# Fitting a minibinder to a mixed surface on an SGNH esterase

A surface that mixes charged and oily side chains poses two problems at once. A binder must cover the nonpolar groups closely, yet give a partner to any charge it takes out of water. The site here, on an SGNH hydrolase-type esterase domain-containing protein from Halieaceae, is such a surface, with leucines on its helices and aspartates, glutamines and an arginine around them.

Target sequence: MFRLFILMLLLSAPSHSASYWLFGDSLSSDAGAWSSKVGFHINNVAQAGSMITQSDIPRQVSCAKREVIYWLGTNDAGDGVSEGLYKLALRDHMQFLSGRDCDVWLVLPVLVTLSPELEQRTRDARQWSKAVAKEYDNVTVLSAPYLTADTIDGLHPTDNRHGIIARWITKKLAVG

Starting binder, 63 residues: MKYKKRYKLVYLDDNGKERQIAFSAPPEYNDLPIDKARELLADSLFGGDLERIKKLEVIGVDV

Predicted starting complex, target first:
């Protein structure tokens, strides 16, 4: 009786959120992206070309027993967005999500090594995202496991690498 | 409980393109006239260049 009762409770409670909001760009929105390869539900609002500084979190976002995956900043870096504007926009997003009781998995912008200038801009954006994330207890920083060699164009991962990213993020979300 | 003013800022980016951003400012902005808020934002974002700010308006409050 008692052992069966415990097993039934374990089977009825998920170990992590079954549903996620996804904010992102083409790394997350393209057909065949990692977001299409996971076994959990995603409310995917990622859009190609999206920038932190030029997007807003939809006001209807609610995270009662939901979490957020946030992967933006690469296009801001590519556009040469300043530290002040980058951090202003990112803080606004994290503050809004915190006010909605969202736990946020912030994936750092990709390090892009196509040129020394772009590499420095993406390195800077990664540091700015880390710095802002430290201001919020509900934000966890992740860095996707891929190298420029695993890309089709120096930025976008191959199909195989998207599969690796999908398995990696699934494992990270399960640990909590 | 302090409220936060929510601003819309229309600005020129480094390429001269007009862009806009909305954000909730810290409560220290609650008592600032709009002209002082412009000066503070220009200082923090644009090295004091007020011409980079094309419009600043309060669009709401957050609690």
């Amino acid at each position: 009786m008692f052992r069966l009762f415990i097993l039934m409770l374990l089977l009825s409670a998920p170990s992590h959120s079954a549903s996620y909001w996804l904010f992102g760009d083409s790394l997350s929105s393209d057909a065949g992206a990692w977001s299409s390869k996971v076994g959990f539900h995603i409310n995917n609002v990622a859009q190609a070309g999206s920038m932190i500084t030029q997007s807003d979190i939809p006001r209807q976002v609610s995270c009662a027993k939901r979490e957020v995956i946030y992967w933006l900043g690469t296009n801001d870096a590519g556009d040469g967005v300043s530290e002040g504007l980058y951090k202003l926009a990112l803080r606004d997003h994290m503050q809004f999500l915190s006010g909605r009781d969202c736990d946020v998995w912030l994936v750092l912008p990709v390090l892009v090594t196509l040129s020394p200038e772009l590499e420095q801009r993406t390195r800077d954006a990664r540091q700015w995202s880390k710095a802002v994330a430290k201001e919020y207890d509900n934000v966890t920083v992740l860095s996707a496991p891929y190298l420029t060699a695993d890309t089709i164009d120096g930025l976008h991962p191959t199909d195989n690498r998207h599969g690796i990213i999908a398995r990696w993020i699934t494992k990270k979300l399960a640990v909590g | 409980m302090k409220y936060k003013k929510r601003y819309k800022l229309v600005y020129l980016d480094d390429n001269g393109k007009e862009r806009q951003i909305a954000f909730s400012a810290p409560p220290e902005y609650n008592d600032l006239p709009i002209d002082k808020a412009r000066e503070l934002l220009a200082d923090s974002l644009f090295g004091g260049d007020l011409e980079r700010i094309k419009k600043l308006e309060v669009i709401g409050v957050d609690v």

All structures and binding effects here are predictions, obtained by scoring modelled interfaces rather than by measurement.

At the start, the binder's first strand offers K4 to target Q95, R6 to target D56 and D92, and Y11 to target Q54 and L85. Its second strand pairs R19 with target D79 and lays I21, F23 and S24 along the target helix bearing L88, A89 and D92. Binder L45 reaches the same helix from a helix of its own. Each trial applies its edits to the incumbent, the best binder so far.

## The strands and the target's aspartates

Trial 1 makes R6Y and A22R, and scores far below the incumbent. Binder R6, though near the like charge of target R59, forms salt bridges with target D56 and D92, whereas A22 only grazes D92. Neutral tyrosine cannot replace those bridges, a plausible cause, but the variant has no reliable pose in which to check.

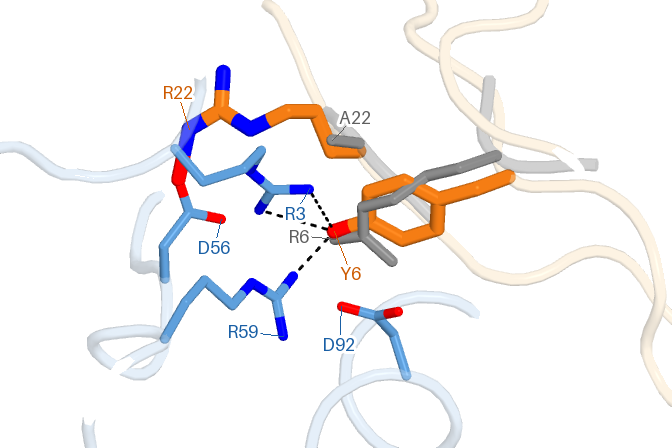
R6Y and A22R near target R3, D56, R59 and D92, with old side chains gray, new ones orange and target residues blue. In every panel, a dashed line is a polar contact in that particular model; only those that persist from model to model count as bonds in the text.

In trial 2, F23W with D62T is expected to hurt. The binder's new tryptophan rests on target L88 and D92, as phenylalanine does, while T62 gives up a faint contact with target R59. The larger ring may fit less well, though the contacts do not settle the cause.

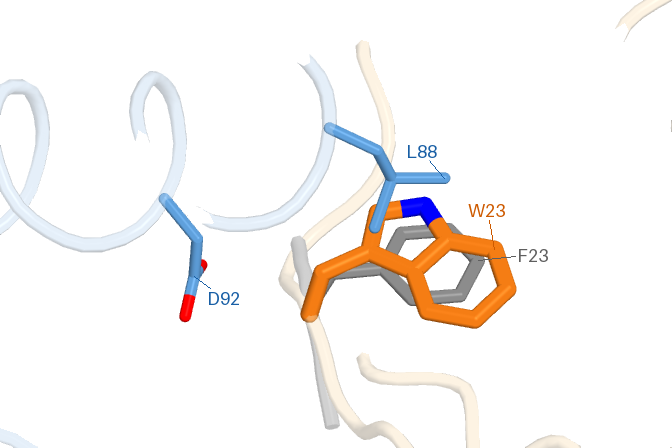
F23W beside target L88 and D92.

Trial 3 combines Y11W and R19A and scores far lower. Tryptophan lacks the hydroxyl of binder Y11, which hydrogen-bonds to target Q54 and lies against L85. Alanine cannot replace R19's salt bridge to target D79. Either loss could matter, and the model cannot place this variant with confidence.

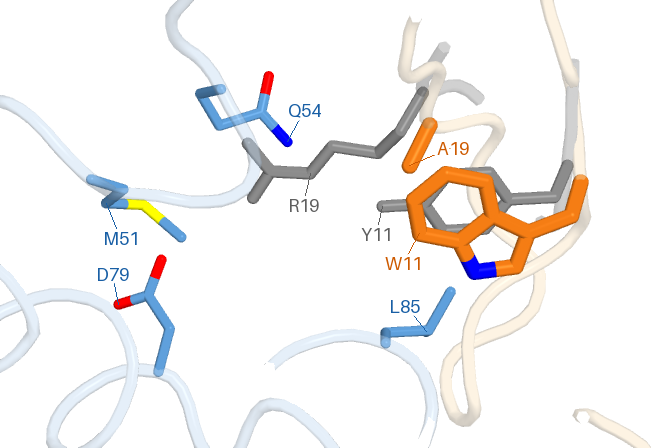
Y11W and R19A with target M51, Q54, D79 and L85.

R19N and F23H, in trial 4, are expected to hurt badly. The pose is again uncertain. Asparagine is short and uncharged, so it probably leaves target D79 unpaired, and histidine offers target L88 a smaller, more polar ring than phenylalanine.

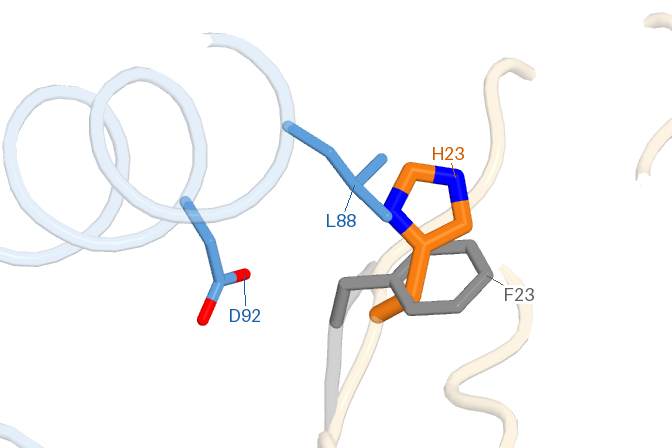
F23H, laid onto the incumbent's pose, near target L88 and D92.

Trial 5, with R19H and L45D, also scores far below the incumbent and yields no dependable pose. Binder L45 covers target G84, L85 and L88, a nonpolar patch where a carboxylate would be costly to bury. Histidine, mostly neutral, is also an unlikely substitute for arginine opposite target D79.

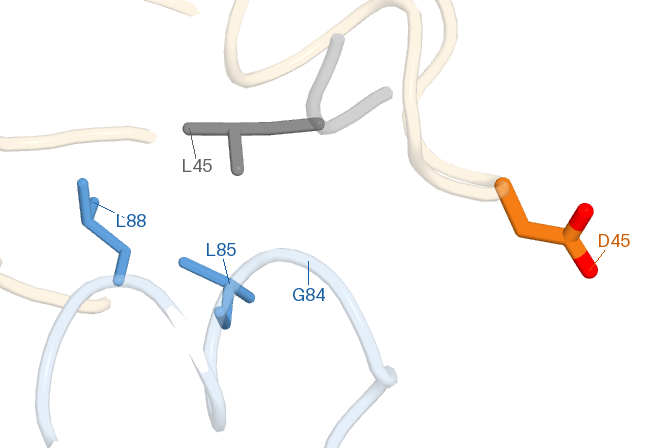
L45D, laid onto the incumbent's pose, facing target G84, L85 and L88.

For R6Y with S24K in trial 6, the score is much lower. Binder S24 hydrogen-bonds to target D92 through its backbone, so a long lysine might crowd a close approach. However, R6Y again removes the charge facing target D56 and D92, and no trustworthy pose emerges to separate the effects.

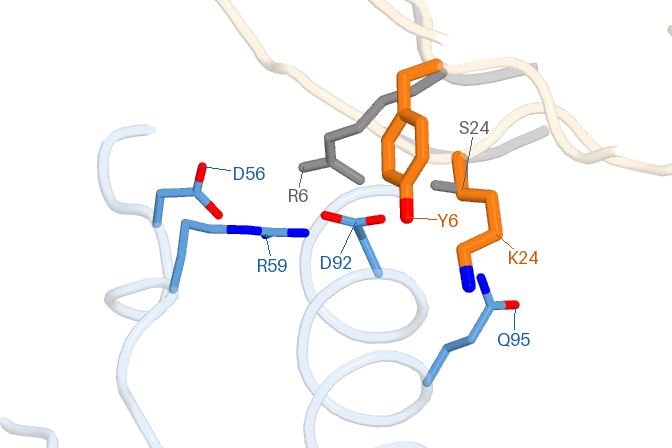
R6Y and S24K, laid onto the incumbent's pose, among target D56, R59, D92 and Q95.

## The rim at R59 and the leucine patch

Trial 7 introduces K4R and D62E and scores above the incumbent. Binder R4 still lies against target Q95, though without the lysine's hydrogen bond. Binder E62 forms a salt bridge with target R59, which the shorter aspartate only brushes. The extra reach is an appealing explanation, but neither edit is tested alone. Both carry forward.

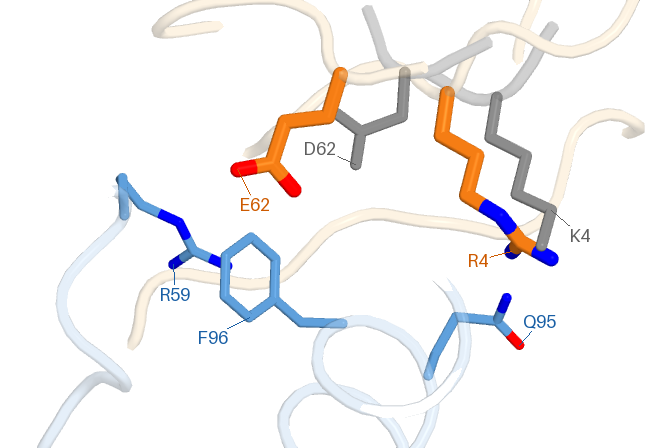
K4R and D62E with target R59, Q95 and F96.

In trial 8, Q20D with L45V is expected to hurt greatly. Binder V45 keeps target G84 and L85 but no longer reaches L88, and D20 loses glutamine's light contact with target T53 and Q54. Binder D13 is no longer close to the like charge of target D79, but any relief seems outweighed, perhaps by the thinner packing.

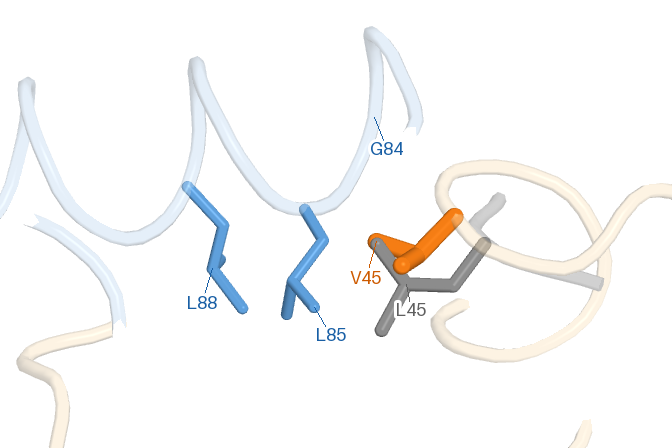
L45V against target G84, L85 and L88.

Trial 9 pairs R19M with F23Y and scores far below the incumbent. Binder M19 leans on target Q54 as arginine does, but forms no salt bridge with D79. Y23 stays on target L88 and D92, bringing a hydroxyl that may be awkward to bury. Elsewhere, binder Y11 loses its hydrogen bond to target Q54, and D13 again parts from D79.

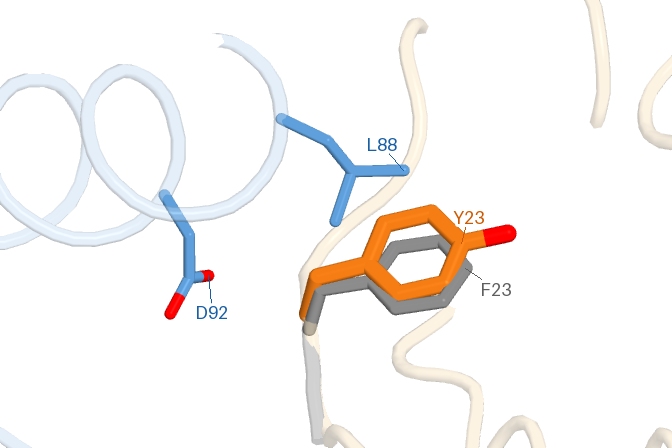
F23Y next to target L88 and D92.

A22K and S44M, in trial 10, are expected to help. Like the alanine before it, binder K22 only skims target D56 and D92, though its charge may suit these acidic neighbours. M44 lightly touches target L88, where serine has no lasting contact, and binder Q20 gains a backbone hydrogen bond to target Q54. These small changes could add up, and both edits join the incumbent.

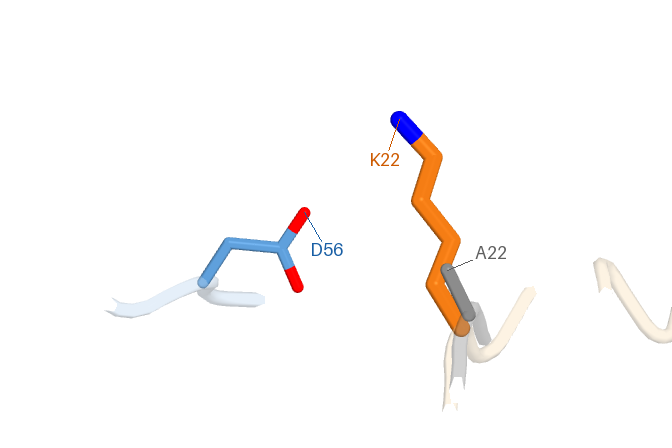
A22K near target D56.

With R19K and E62Q, trial 11 scores far lower. Binder K19 still bridges to target D79, while Q62 reduces the salt bridge with target R59 to a hydrogen bond. Binder I21 gains packing on target L88, but Q20 loses its bond to Q54. The missing charge at 62 may matter, as may the difference between lysine's compact tip and arginine's broad one.

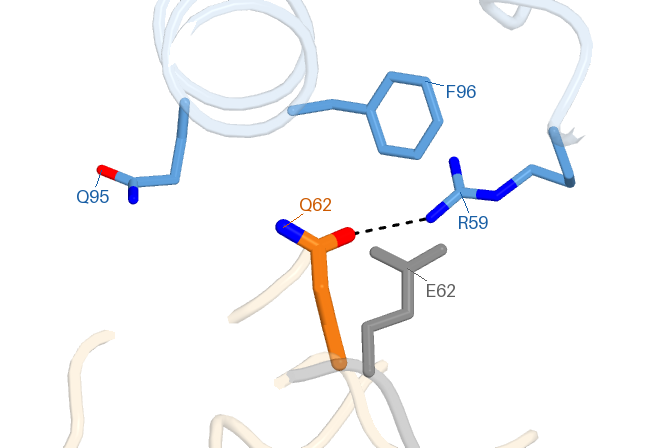
E62Q with target R59, Q95 and F96.

Trial 12 makes Y11E and F23M, which are expected to hurt severely. In the incumbent, binder Y11 covers target L85, and F23 covers L88 and D92. A charged glutamate and a flexible methionine probably replace these flat rings poorly, although the pose is too uncertain to show it.

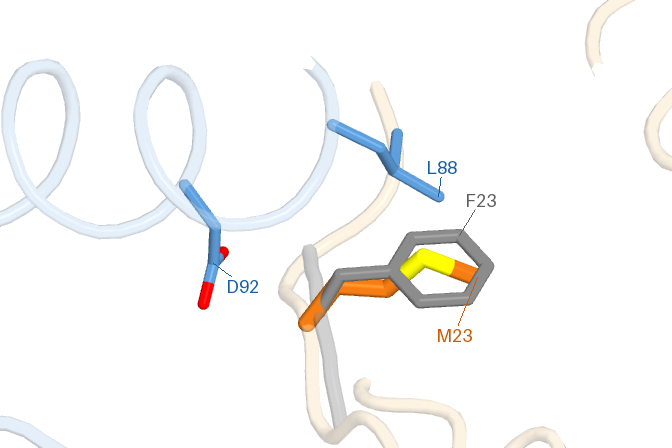
F23M by target L88 and D92.

R6K with L45I, in trial 13, scores far below the incumbent and has no convincing pose. Both edits preserve chemical class but change shape. Lysine may not span target D56 and D92 as arginine does, and isoleucine, branching nearer the backbone, may sit differently on target G84, L85 and L88.

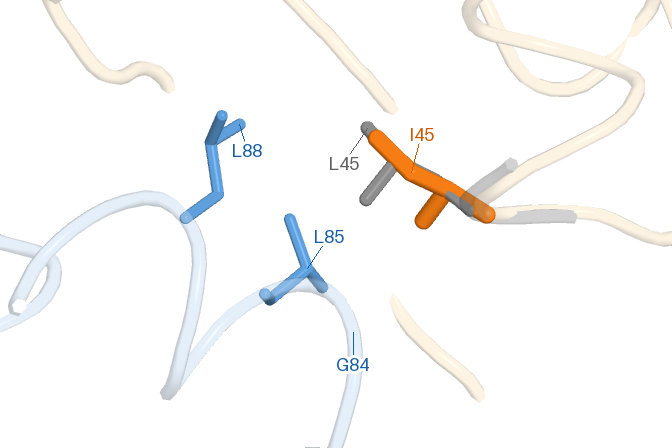
L45I, laid onto the incumbent's pose, over target G84, L85 and L88.

Trial 14 brings S24A and L45F, and the score falls far below the incumbent's. Binder A24 keeps the backbone bond to target D92, and F45 touches the same patch as leucine. Elsewhere, binder I21 gains target L88, R4 leaves target Q95, and E62 comes near the like charge of target D92. The bulkier ring may shift the whole binder.

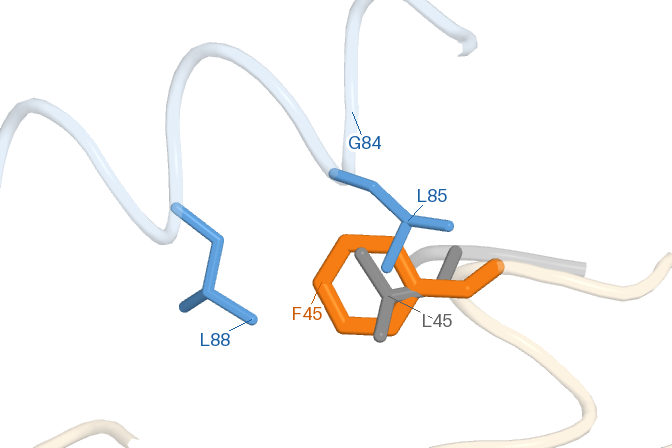
L45F on target G84, L85 and L88.

## The helix from D92 to G99

In trial 15, E18Q and V63Q score above the incumbent. Neither side chain at binder position 18 holds a steady target contact, while Q63 just reaches target Q95 and G99, which valine does not. Shedding a negative charge might suit this aspartate-rich site, but the contacts explain little. Both edits are kept.

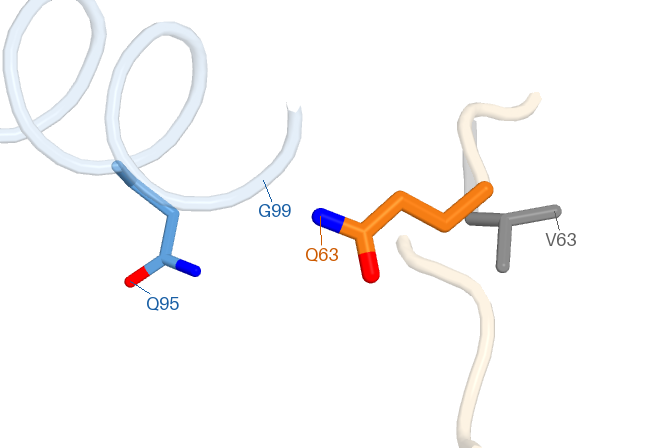
V63Q near target Q95 and G99.

Trial 16, S24G with F46I, is expected to hurt substantially, and its pose is unreliable. Glycine may loosen the binder strand that hydrogen-bonds to target D92. Binder F46 only grazes target L85, so any harm from isoleucine might arise within the binder's own packing.

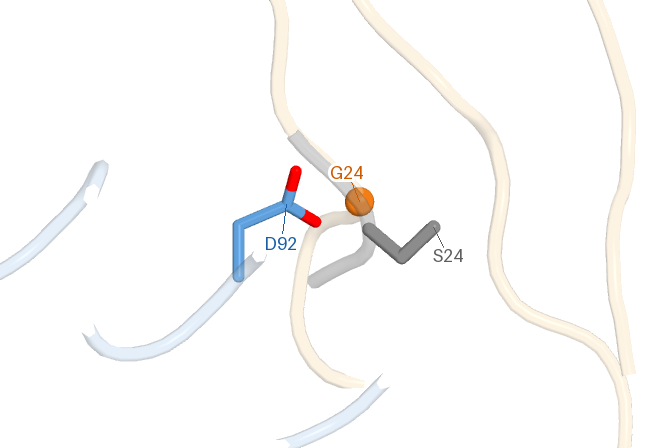
S24G beside target D92.

R4H and R6S together score far below the incumbent in trial 17. Histidine shortens the binder side chain resting on target Q95, and serine has neither the charge nor the reach to pair with target D56 and D92. With no credible pose, both explanations remain inferences.

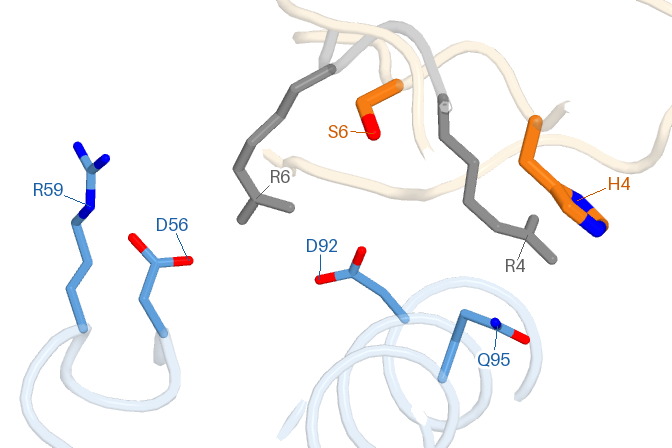
R6S and R4H among target D56, R59, D92 and Q95.

Trial 18 makes M44L and Q63N, and scores about level with the incumbent. The shorter binder side chains give up light contacts with target L88 and with Q95 and G99, respectively, which suggests that those contacts contribute little. The incumbent stays.

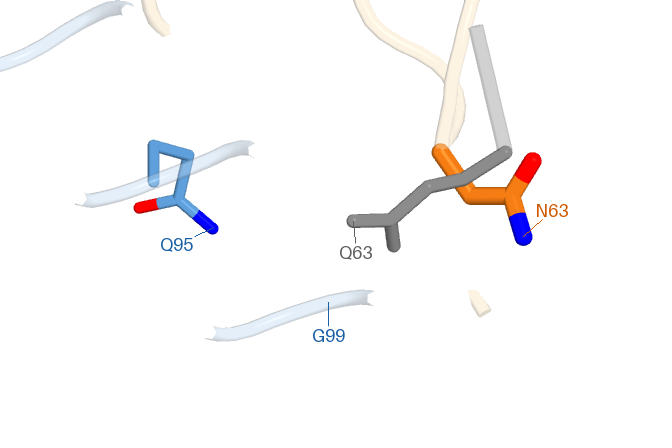
Q63N with target Q95 and G99.

In trial 19, S24H with E62Y is expected to hurt considerably. Binder H24 keeps the backbone bond to target D92, adds a side-chain bond to it, and presses on target Q95 and F96. Binder K22 gains a salt bridge to target D56, and R19 settles against Q54. However, Y62 abandons target R59, while binder R4 and I21 lose target Q95 and T53, respectively. The new contacts apparently fail to offset the losses.

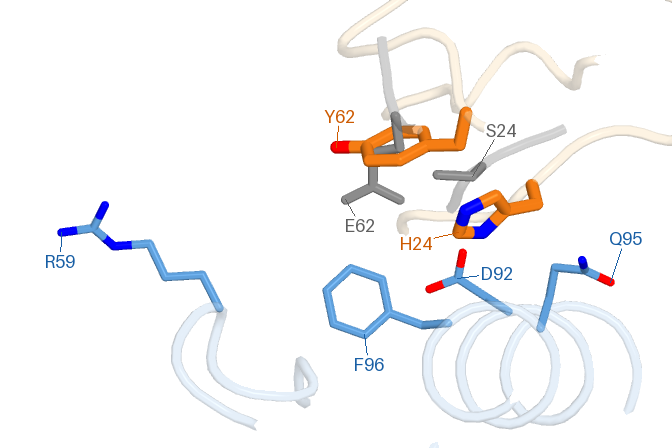
S24H and E62Y with target R59, D92, Q95 and F96.

## The whole interface

The best design comes from trial 15 and carries K4R, E18Q, A22K, S44M, D62E and V63Q. It scores far above the starting binder, and its interface is predicted with confidence.

Final binder: MKYRKRYKLVYLDDNGKQRQIKFSAPPEYNDLPIDKARELLADMLFGGDLERIKKLEVIGVEQ

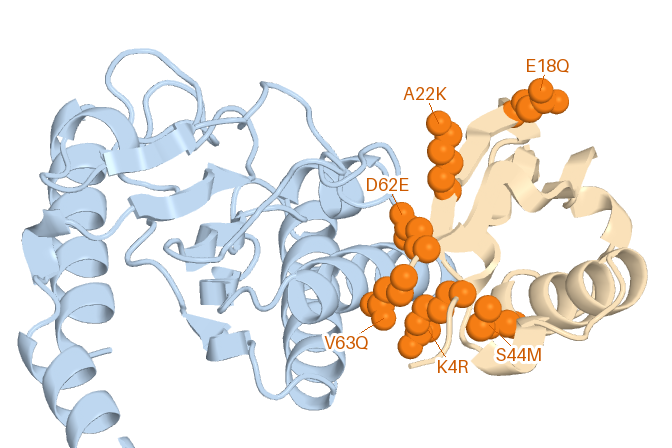
The final complex, with the target pale blue, the binder pale orange and side chains that differ from the start as orange spheres.

The predictions favor arginine at binder position 6, facing target D56 and D92, and at 19, facing D79. They favor F23 and L45 on the target's nonpolar patch around L88, supported by Y11 on L85 and I21 on T53 and A89. Serine suits binder position 24, whose backbone bonds to target D92, just as the backbone of Q20 bonds to Q54. At the rim, they favor a long acidic side chain at 62 for target R59, alongside R4 on target Q95.

They disfavor neutralizing binder positions 6, 19 or 62, putting charge on the leucine patch, and reshaping 11, 23, 24 or 45, even conservatively. Because every edit comes with a partner, these preferences rest on recurring patterns rather than isolated effects. The predicted gains all come from the edges of the interface, with its central side chains preserved.